# Side-chain changes in a minibinder against PurS

The target is phosphoribosylformylglycinamidine synthase subunit PurS from Microbacteriaceae.

Target sequence: MPKILVQVMPKQELLDPAGKAVQRSLASNGREYLTDVRIGKRFEITTDREATPELLEEIAELAANLLSNDVIEDVVSIEVADEEPFDPAQTETVTDDGFLPTGASSDEQARQNVQGE

Starting binder sequence: NALKKILEIQRYYEYKIKQFYLIRYNNFAMNAKPGETDADIKRRAMAEAEEMKIELMANFDRLVKKILAAQ

Folding the sequences together gives this model.
Amino acid sequence: MPKILVQVMPKQELLDPAGKAVQRSLASNGREYLTDVRIGKRFEITTDREATPELLEEIAELAANLLSNDVIEDVVSIEVADEEPFDPAQTETVTDDGFLPTGASSDEQARQNVQGE
Amino acid sequence: NALKKILEIQRYYEYKIKQFYLIRYNNFAMNAKPGETDADIKRRAMAEAEEMKIELMANFDRLVKKILAAQ
């Protein structure tokens, strides 16, 4: 059953006090080089249907209208977690310092990591 | 409407300042010095929360002006 990940972050123009508290705690413990932290929400939506472009569009509408509040939040990504990323032509490339969509529920991930580049 | 947007930001900030306090409290508790009481730890975390509220108020005022200007 596919799992769809929706990530929601507070708008950049809003302060994120919880993120600032994490940053201060990191700095107090000797990690002052980690200069900013911002905290959002991740929704994990399981479906018994295929993750078609039509379903993902429906989820995008739900993310905008139900899972986030457009006054305080932005929807920053919608991805399929248990499979390869859906059509790369329809998805902006996530930077390598973000996260890589991988199958976290299988031992195949560990074997692939041993291979390296 | 502008009032609804303003109230949503205010409610969000009230919720987030509570998270700020708890995160700082936990860090202070984990790094407590010998002889520091729980009251001392709470006082330090609350003092930082009050400082954060000042930054929040300044940011909130700017956001309110922006929302009202867009009416």

All structures and binding effects described here are computed predictions, not laboratory measurements.

## 1. Ile23Met

Predicted affinity with Ile23Met is severely compromised. In the parent sequence, the best design so far, Ile23 on helix 1 rests against the target's helical Ala18, Ala21 and Val22. With methionine, the binder has no reliable placement. This surface of small nonpolar residues probably suits a compact, branched side chain better than a long, flexible one.

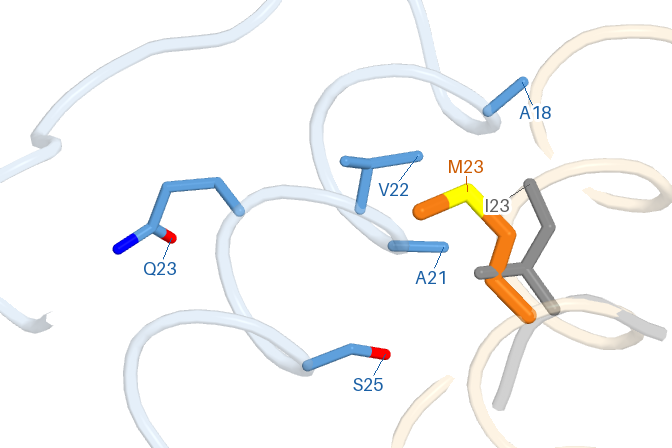
Ile23Met is overlaid on the parent pose near target Ala18, Ala21 and Val22, with the old side chain gray, the new one orange and target residues blue. Only one of the repeated predictions is pictured each time, with dashes for its possible hydrogen bonds; the discussion ignores those that don't recur across predictions.

## 2. Tyr13Leu + Ile23Leu

Judged against the parent sequence, the Tyr13Leu + Ile23Leu candidate's modelled hold on the target is far looser. Binder Tyr13 only grazes target Leu14 and Leu15, while Ile23 fits against the alanine-rich patch. No credible complex emerges once both are leucine. Leucine branches farther from the backbone than isoleucine and may fit that patch poorly, but either change could be responsible.

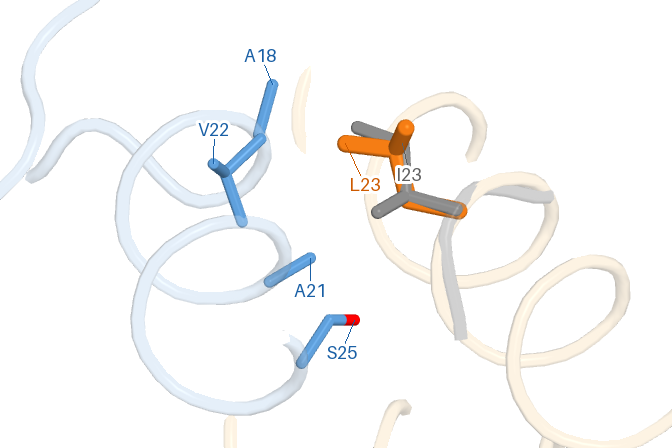
Ile23Leu is overlaid on the parent pose beside target Ala18, Ala21 and Val22.

## 3. Ile9Leu

With Ile9Leu, the predicted interaction is essentially undisturbed. On helix 1, isoleucine leans on target loop residues Val71 and Ile72, whereas leucine meets target Leu14. One hydrophobic contact seems to make up for the other, and the parent sequence is kept.

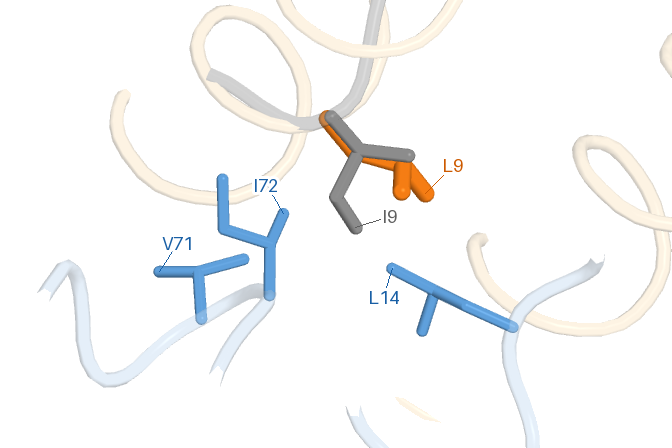
Ile9Leu is shown with target Leu14, Val71 and Ile72.

## 4. Ile23Trp

For the binder carrying Ile23Trp, computed association is strongly disfavored relative to the parent sequence. Isoleucine's fit against target Ala18, Ala21 and Val22 gives way to an uncertain placement of the whole binder. The bulky indole probably cannot be accommodated. Taken with methionine, this suggests that hydrophobicity is not enough here without the appropriate shape.

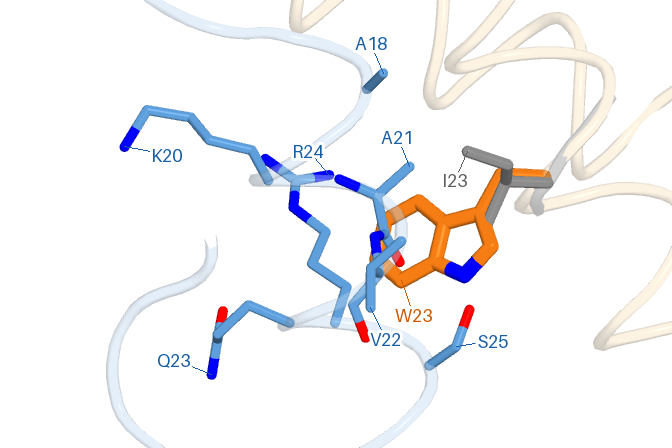
Ile23Trp is superimposed on the parent pose near target Ala18, Ala21, Val22 and Ser25.

## 5. Glu48Lys + Leu56Glu

Glu48Lys + Leu56Glu is predicted to impair binding greatly. On the parent's helix 2, Glu48 forms a salt bridge with target Arg24, and Leu56 covers target Leu15 and Pro17. The candidate has no dependable bound structure. Lysine would face a like charge and glutamate would sit on a nonpolar surface, so either could do harm.

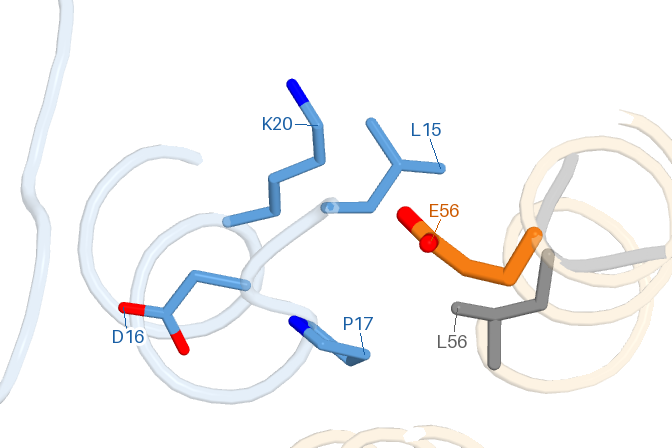
Leu56Glu is laid onto the parent pose near target Leu15, Asp16, Pro17 and Lys20.

## 6. Asn59Lys

Expected affinity with Asn59Lys drops sharply. Asn59 on helix 2 only brushes the target loop from Glu13 to Leu15, yet the lysine candidate cannot be placed with confidence. A long, charged side chain may be hard to house beside this loop, though such faint contacts leave the cause open.

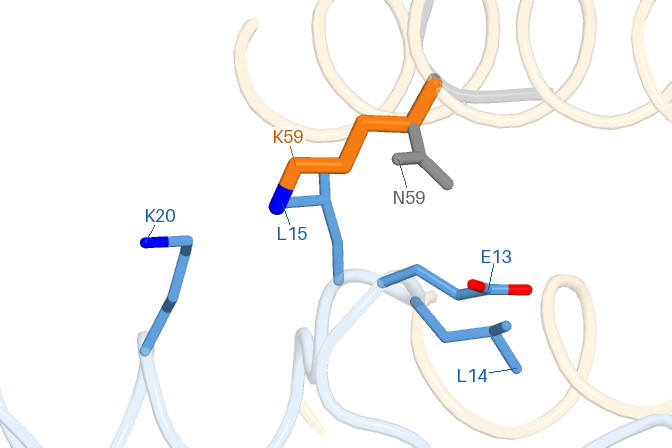
Asn59Lys is overlaid on the parent pose beside target Glu13, Leu14, Leu15 and Lys20.

## 7. Phe20Glu

Compared with the parent sequence, the Phe20Glu candidate has a much looser predicted grip. The Phe20 ring on helix 1 lies across target Pro17, Ala21 and Arg24, and glutamate yields no convincing complex. Despite the nearby arginine, losing a broad nonpolar face and partly burying a charge probably costs too much.

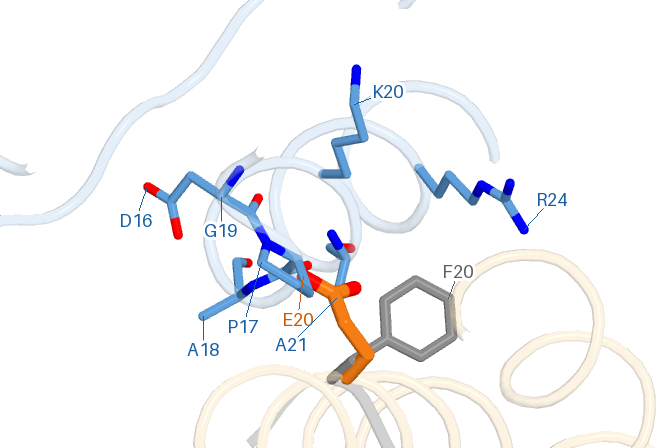
Phe20Glu is superimposed on the parent pose near target Pro17, Ala21 and Arg24.

## 8. Arg62Met

Due to Arg62Met, the modelled interaction is badly undermined. Arg62 on helix 2 hardly reaches target Glu13, but methionine leaves the binding arrangement unresolved. Loss of a longer-range attraction to that glutamate may contribute, although the direct contacts do not explain so large an effect.

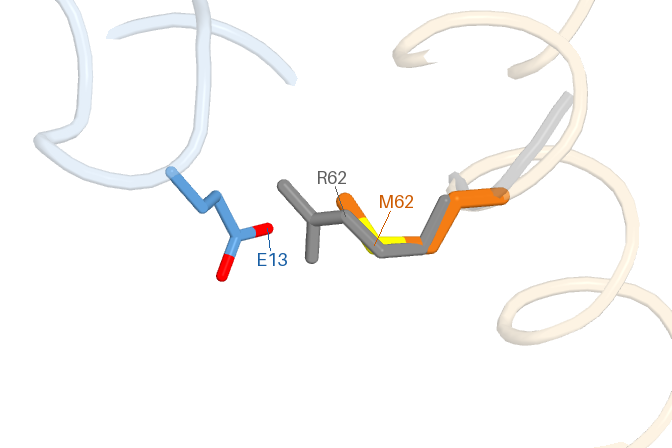
Arg62Met is laid onto the parent pose beside target Glu13.

## 9. Lys5Val

For the binder carrying Lys5Val, predicted association is heavily disfavored relative to the parent sequence. Lys5, early in helix 1, makes only glancing contact with target Val71, and no trustworthy placement emerges with valine. That slight contact offers no clear explanation.

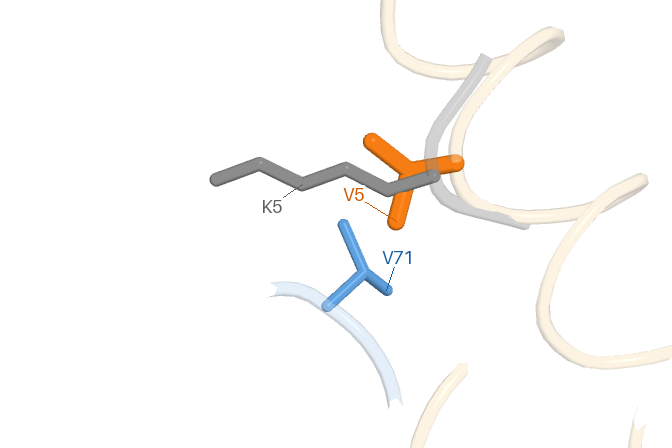
Lys5Val is overlaid on the parent pose next to target Val71.

## 10. Arg24Glu + Asn27Tyr

Arg24Glu + Asn27Tyr appears to have little effect on computed binding. On helix 1, the binder's Arg24 lies against target Ala21 and Arg24 and hydrogen-bonds to target Ser25, while glutamate keeps only the alanine contact. Binder Asn27 touches target Ser25 and hydrogen-bonds to target Asn29, while tyrosine keeps only the serine contact.

The binder also shifts. Its Glu8 reaches target Val71, its Ile23 leaves target Val22, and its Asn31 loses a hydrogen bond to target Asn29. The two changes may offset each other, and neither is carried forward.

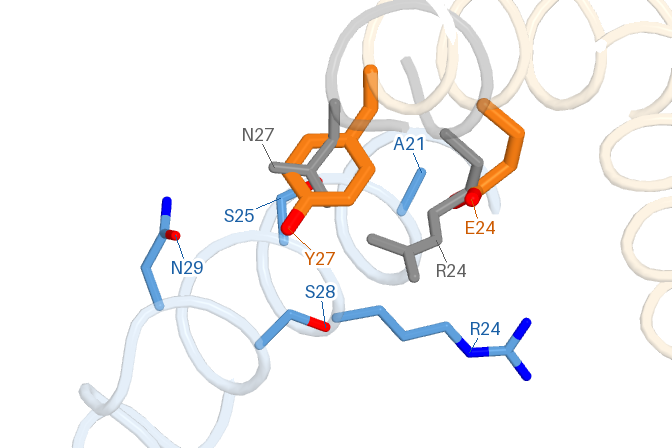
Arg24Glu + Asn27Tyr is shown with target Ala21, Arg24, Ser25, Ser28 and Asn29.

## 11. Asn27Phe

Predicted affinity with Asn27Phe is improved. The ring spreads over Ser25, Ser28 and Asn29 on the target helix, while binder positions 27 and 31 both give up their hydrogen bonds to Asn29. Exposed hydrogen bonds compete with water and often add little, so broader packing plausibly outweighs their loss. This candidate becomes the parent sequence.

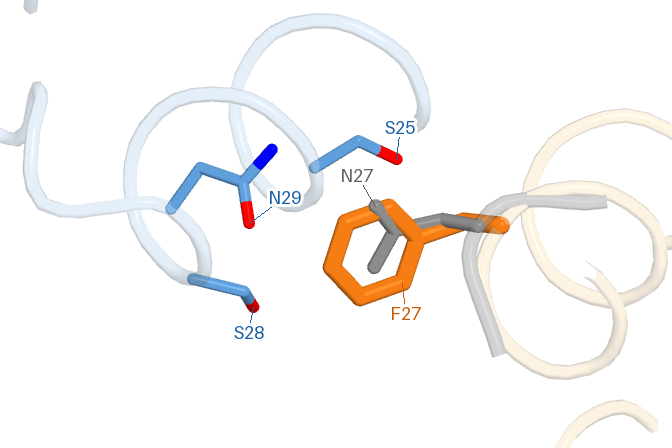
Asn27Phe is shown with target Ser25, Ser28 and Asn29.

## 12. Tyr13Phe

Judged against the new parent sequence, the Tyr13Phe candidate's modelled hold is neither firmer nor looser. The ring still meets target Leu14, but without its hydroxyl it cannot hydrogen-bond to the backbone of target Leu15. Binder Asn59 picks up a bond to that backbone, which may compensate. The parent keeps Tyr13.

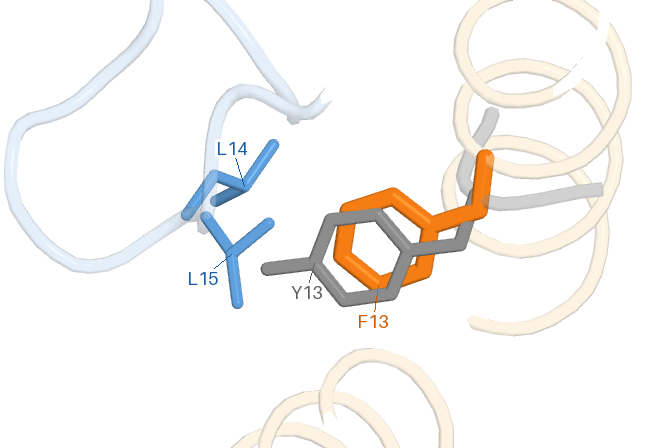
Tyr13Phe is shown beside target Leu14 and Leu15.

## 13. Ile17Arg + Leu56Val

Due to Ile17Arg + Leu56Val, the predicted interaction is reinforced. Ile17 on helix 1 has no lasting target contact, and arginine merely skims target Pro17. On helix 2, the shorter Val56 largely withdraws from target Leu15 and Pro17.

The gains lie elsewhere. Binder Tyr12 now meets target Pro10 and hydrogen-bonds to the backbone of target Leu15, and binder Tyr13 settles against that same leucine, although binder Leu63 leaves target Leu14. The pair may let helix 1 seat more closely, but neither change can be credited alone. Both enter the parent sequence.

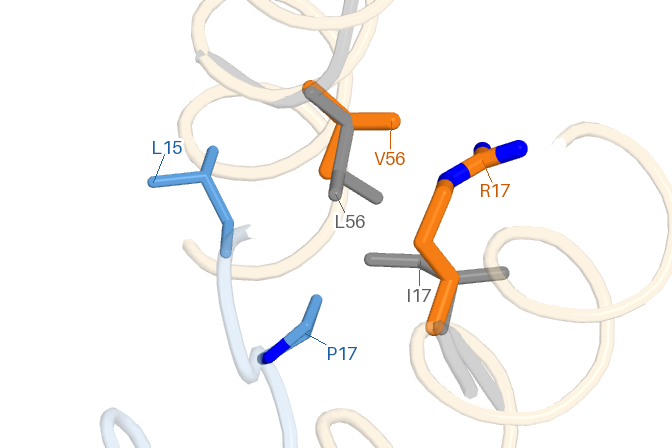
Ile17Arg + Leu56Val is shown with target Leu15 and Pro17.

## 14. Arg24Tyr + Leu63His

For the binder carrying Arg24Tyr + Leu63His, computed association is strongly disfavored relative to the parent sequence. Tyrosine retains contact with target Ala21 but loses target Arg24 and the hydrogen bond to target Ser25. On helix 2, His63 keeps leucine's contact with target Glu13, bonds to its backbone and reaches target Leu14.

The binder moves, bringing its Phe27 onto target Val22 and its Asn31 into a hydrogen bond with target Ser25. Meanwhile, binder Tyr12 and Gln19 leave target Pro10 and Ala18, respectively, and binder Lys16 loses its salt bridge to target Asp16. This unseating of helix 1 probably outweighs the new contacts.

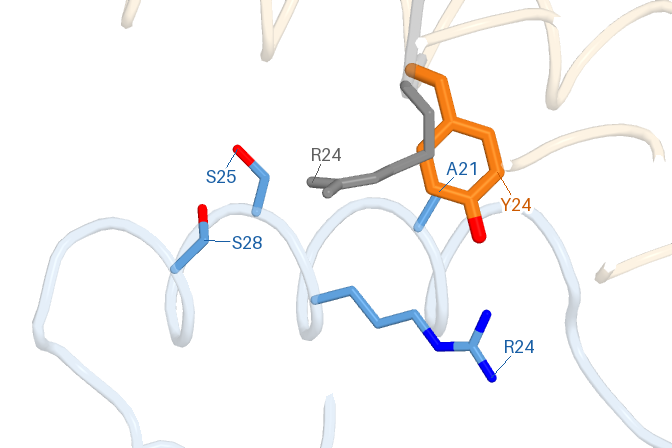
Arg24Tyr is shown with target Ala21, Arg24, Ser25 and Ser28.

## 15. Glu55Gly + Leu63Lys

Glu55Gly + Leu63Lys is expected to impair binding severely. On the parent's helix 2, Glu55 lies against target Leu15 and pairs with target Lys20, while Leu63 touches target Glu13. The candidate yields no well-defined complex. Glycine removes the salt bridge and may loosen the helix, but this pair alone cannot apportion the loss.

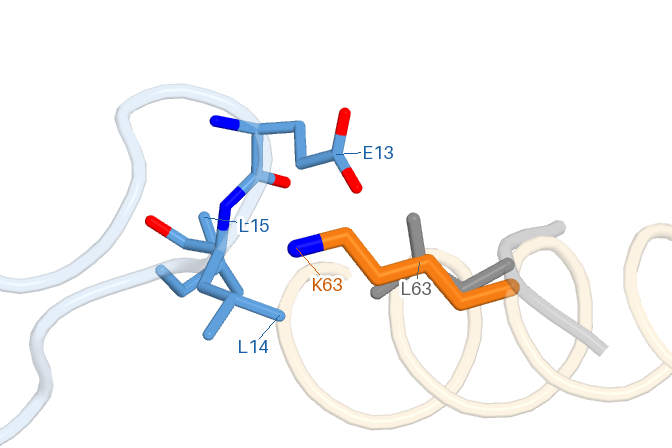
Leu63Lys is overlaid on the parent pose near target Glu13, Leu14 and Leu15.

## 16. Glu55Gly

Modelled affinity with Glu55Gly alone is severely compromised. The salt bridge to target Lys20 disappears, and little contact with target Leu15 remains. Binder Lys5 and Glu8 also leave target Val71, and binder Tyr12 leaves target Pro10. New contacts from binder Ile9, Lys16 and Met52 to target Ile72, the Ile39 backbone and Leu15, respectively, do not compensate. This change suffices for a large loss, probably through both missing contacts and a more flexible helix.

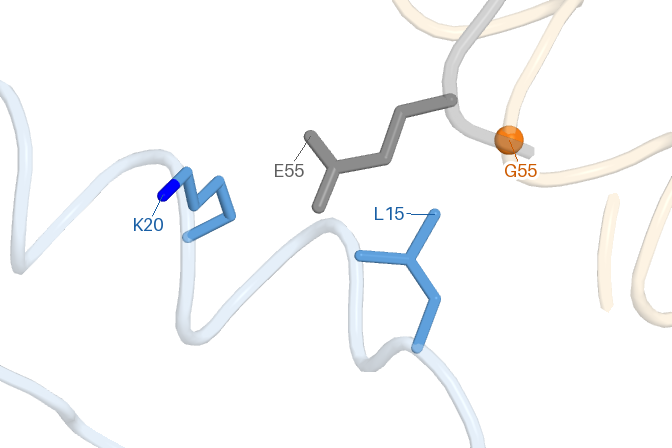
Glu55Gly is shown with target Leu15 and Lys20.

## 17. Arg17Pro + Glu48Gln

Against the parent sequence, the Arg17Pro + Glu48Gln candidate's predicted hold is far looser. Binder position 17 still only skims target Pro17, while Gln48 reduces the salt bridge with target Arg24 to a hydrogen bond. Binder Tyr12 and Tyr13 part from target Pro10 and Pro17, respectively, and binder Lys16 no longer pairs with target Asp16. Proline lacks a backbone amide hydrogen and may distort helix 1, though the lost charge could also matter.

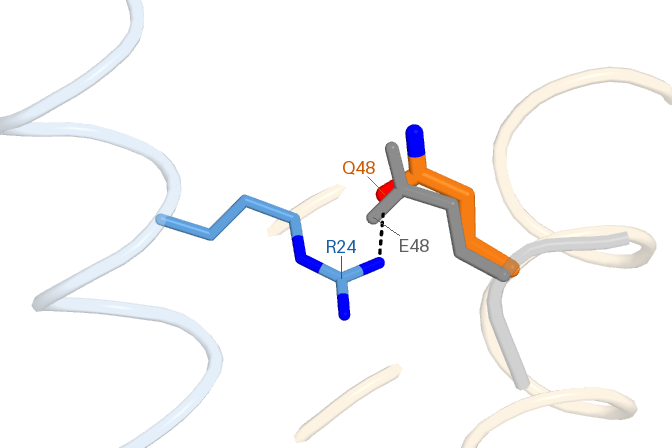
Glu48Gln is shown beside target Arg24.

## 18. Lys5Arg + Lys16Val

Due to Lys5Arg + Lys16Val, the computed interaction is undermined. Arg5 preserves the contact with target Val71. Val16 on helix 1 still touches target Pro17 but cannot form lysine's salt bridge with target Asp16. Binder Tyr12 loses target Pro10 and its bond to the target Leu15 backbone, and binder Tyr13 loses target Pro17. The missing charge is a plausible cause, but it is not tested alone.

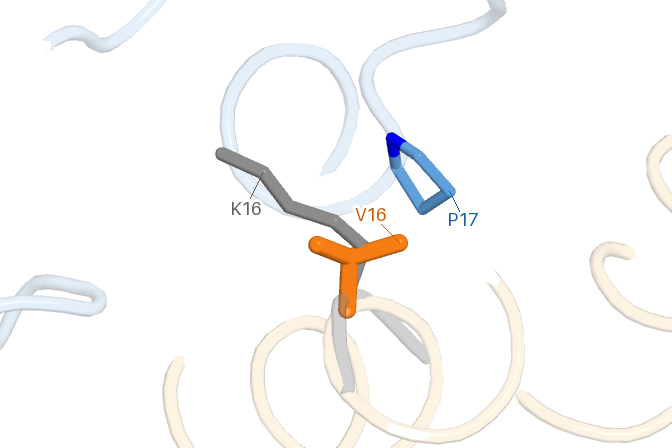
Lys16Val is shown near target Pro17, with the parent binder laid onto the candidate's pose.

## 19. Lys16Arg + Asn59His

For the binder carrying Lys16Arg + Asn59His, predicted association is on par with the parent sequence. Arg16 maintains the salt bridge to target Asp16 and the contact with target Pro17, adding a hydrogen bond to the backbone of target Ile39. His59, like the parent's asparagine, bonds to the target Glu13 backbone and touches target Leu15, and it also reaches target Leu14. Binder Arg17 closes on target Pro17, while binder Leu63 leaves target Glu13. Both replacements seem to preserve the existing roles without net benefit, so the parent sequence stays.

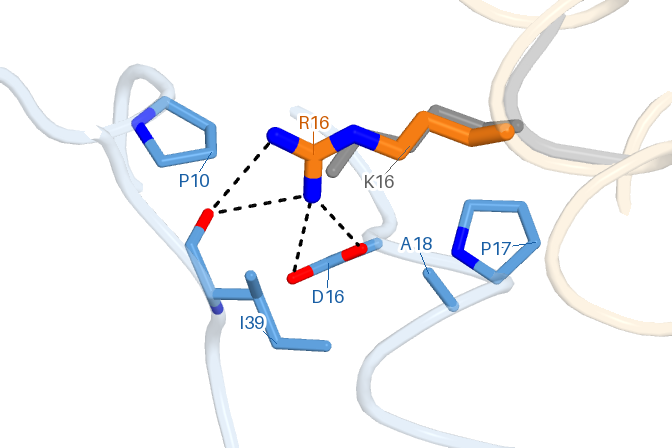
Lys16Arg is shown with target Asp16, Pro17 and Ile39.

## What the predictions favor against PurS

The best design is candidate 13, which carries Ile17Arg + Asn27Phe + Leu56Val and ranks far above the starting binder in predicted binding.

Final binder sequence: NALKKILEIQRYYEYKRKQFYLIRYNFFAMNAKPGETDADIKRRAMAEAEEMKIEVMANFDRLVKKILAAQ

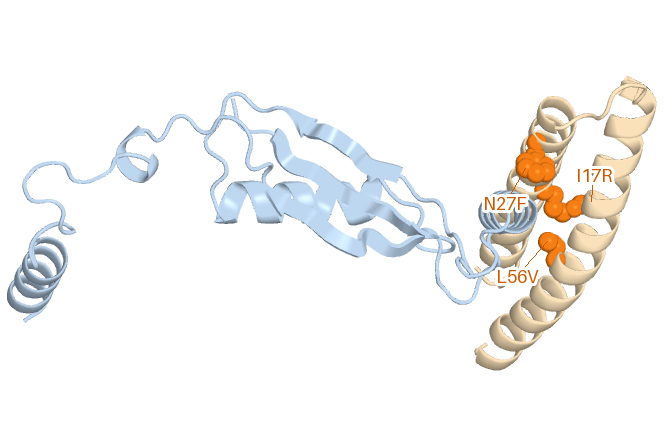
The final complex shows the target in pale blue and the binder in pale orange, with side chains that differ from the start as orange spheres.

The predictions favor a nonpolar face on binder helix 1 against the target helix from Pro17 to Asn29. It consists of an aromatic ring at position 20, a compact isoleucine at 23 and phenylalanine at 27. Toward the target's loops, binder Tyr12 and Tyr13 supply ring packing and hydrogen bonds to the backbone of target Leu15. Phenylalanine is tolerated at binder position 13, as is leucine at 9.

Around this face, the favored designs match the target's charges. Lysine or arginine at binder position 16 meets target Asp16, binder Glu48 and Glu51 meet target Arg24, and binder Glu55 meets target Lys20. Of these, only Glu55 is tested by itself. Also on helix 2, Met52 covers target Pro17 and Lys20, and position 59 appears to suit a hydrogen-bonding asparagine or histidine. Valine at 56 is favored together with arginine at 17.

The predictions argue against methionine or tryptophan at binder position 23, glutamate at 20, lysine at 59 and glycine at 55. Proline at 17 and loss of the charge at 16 or 48 are suspect, on the evidence of paired changes only. Binder Lys5 and Arg62 are best kept positively charged, since the nonpolar replacement tried at each sharply weakens predicted binding despite their faint starting contacts.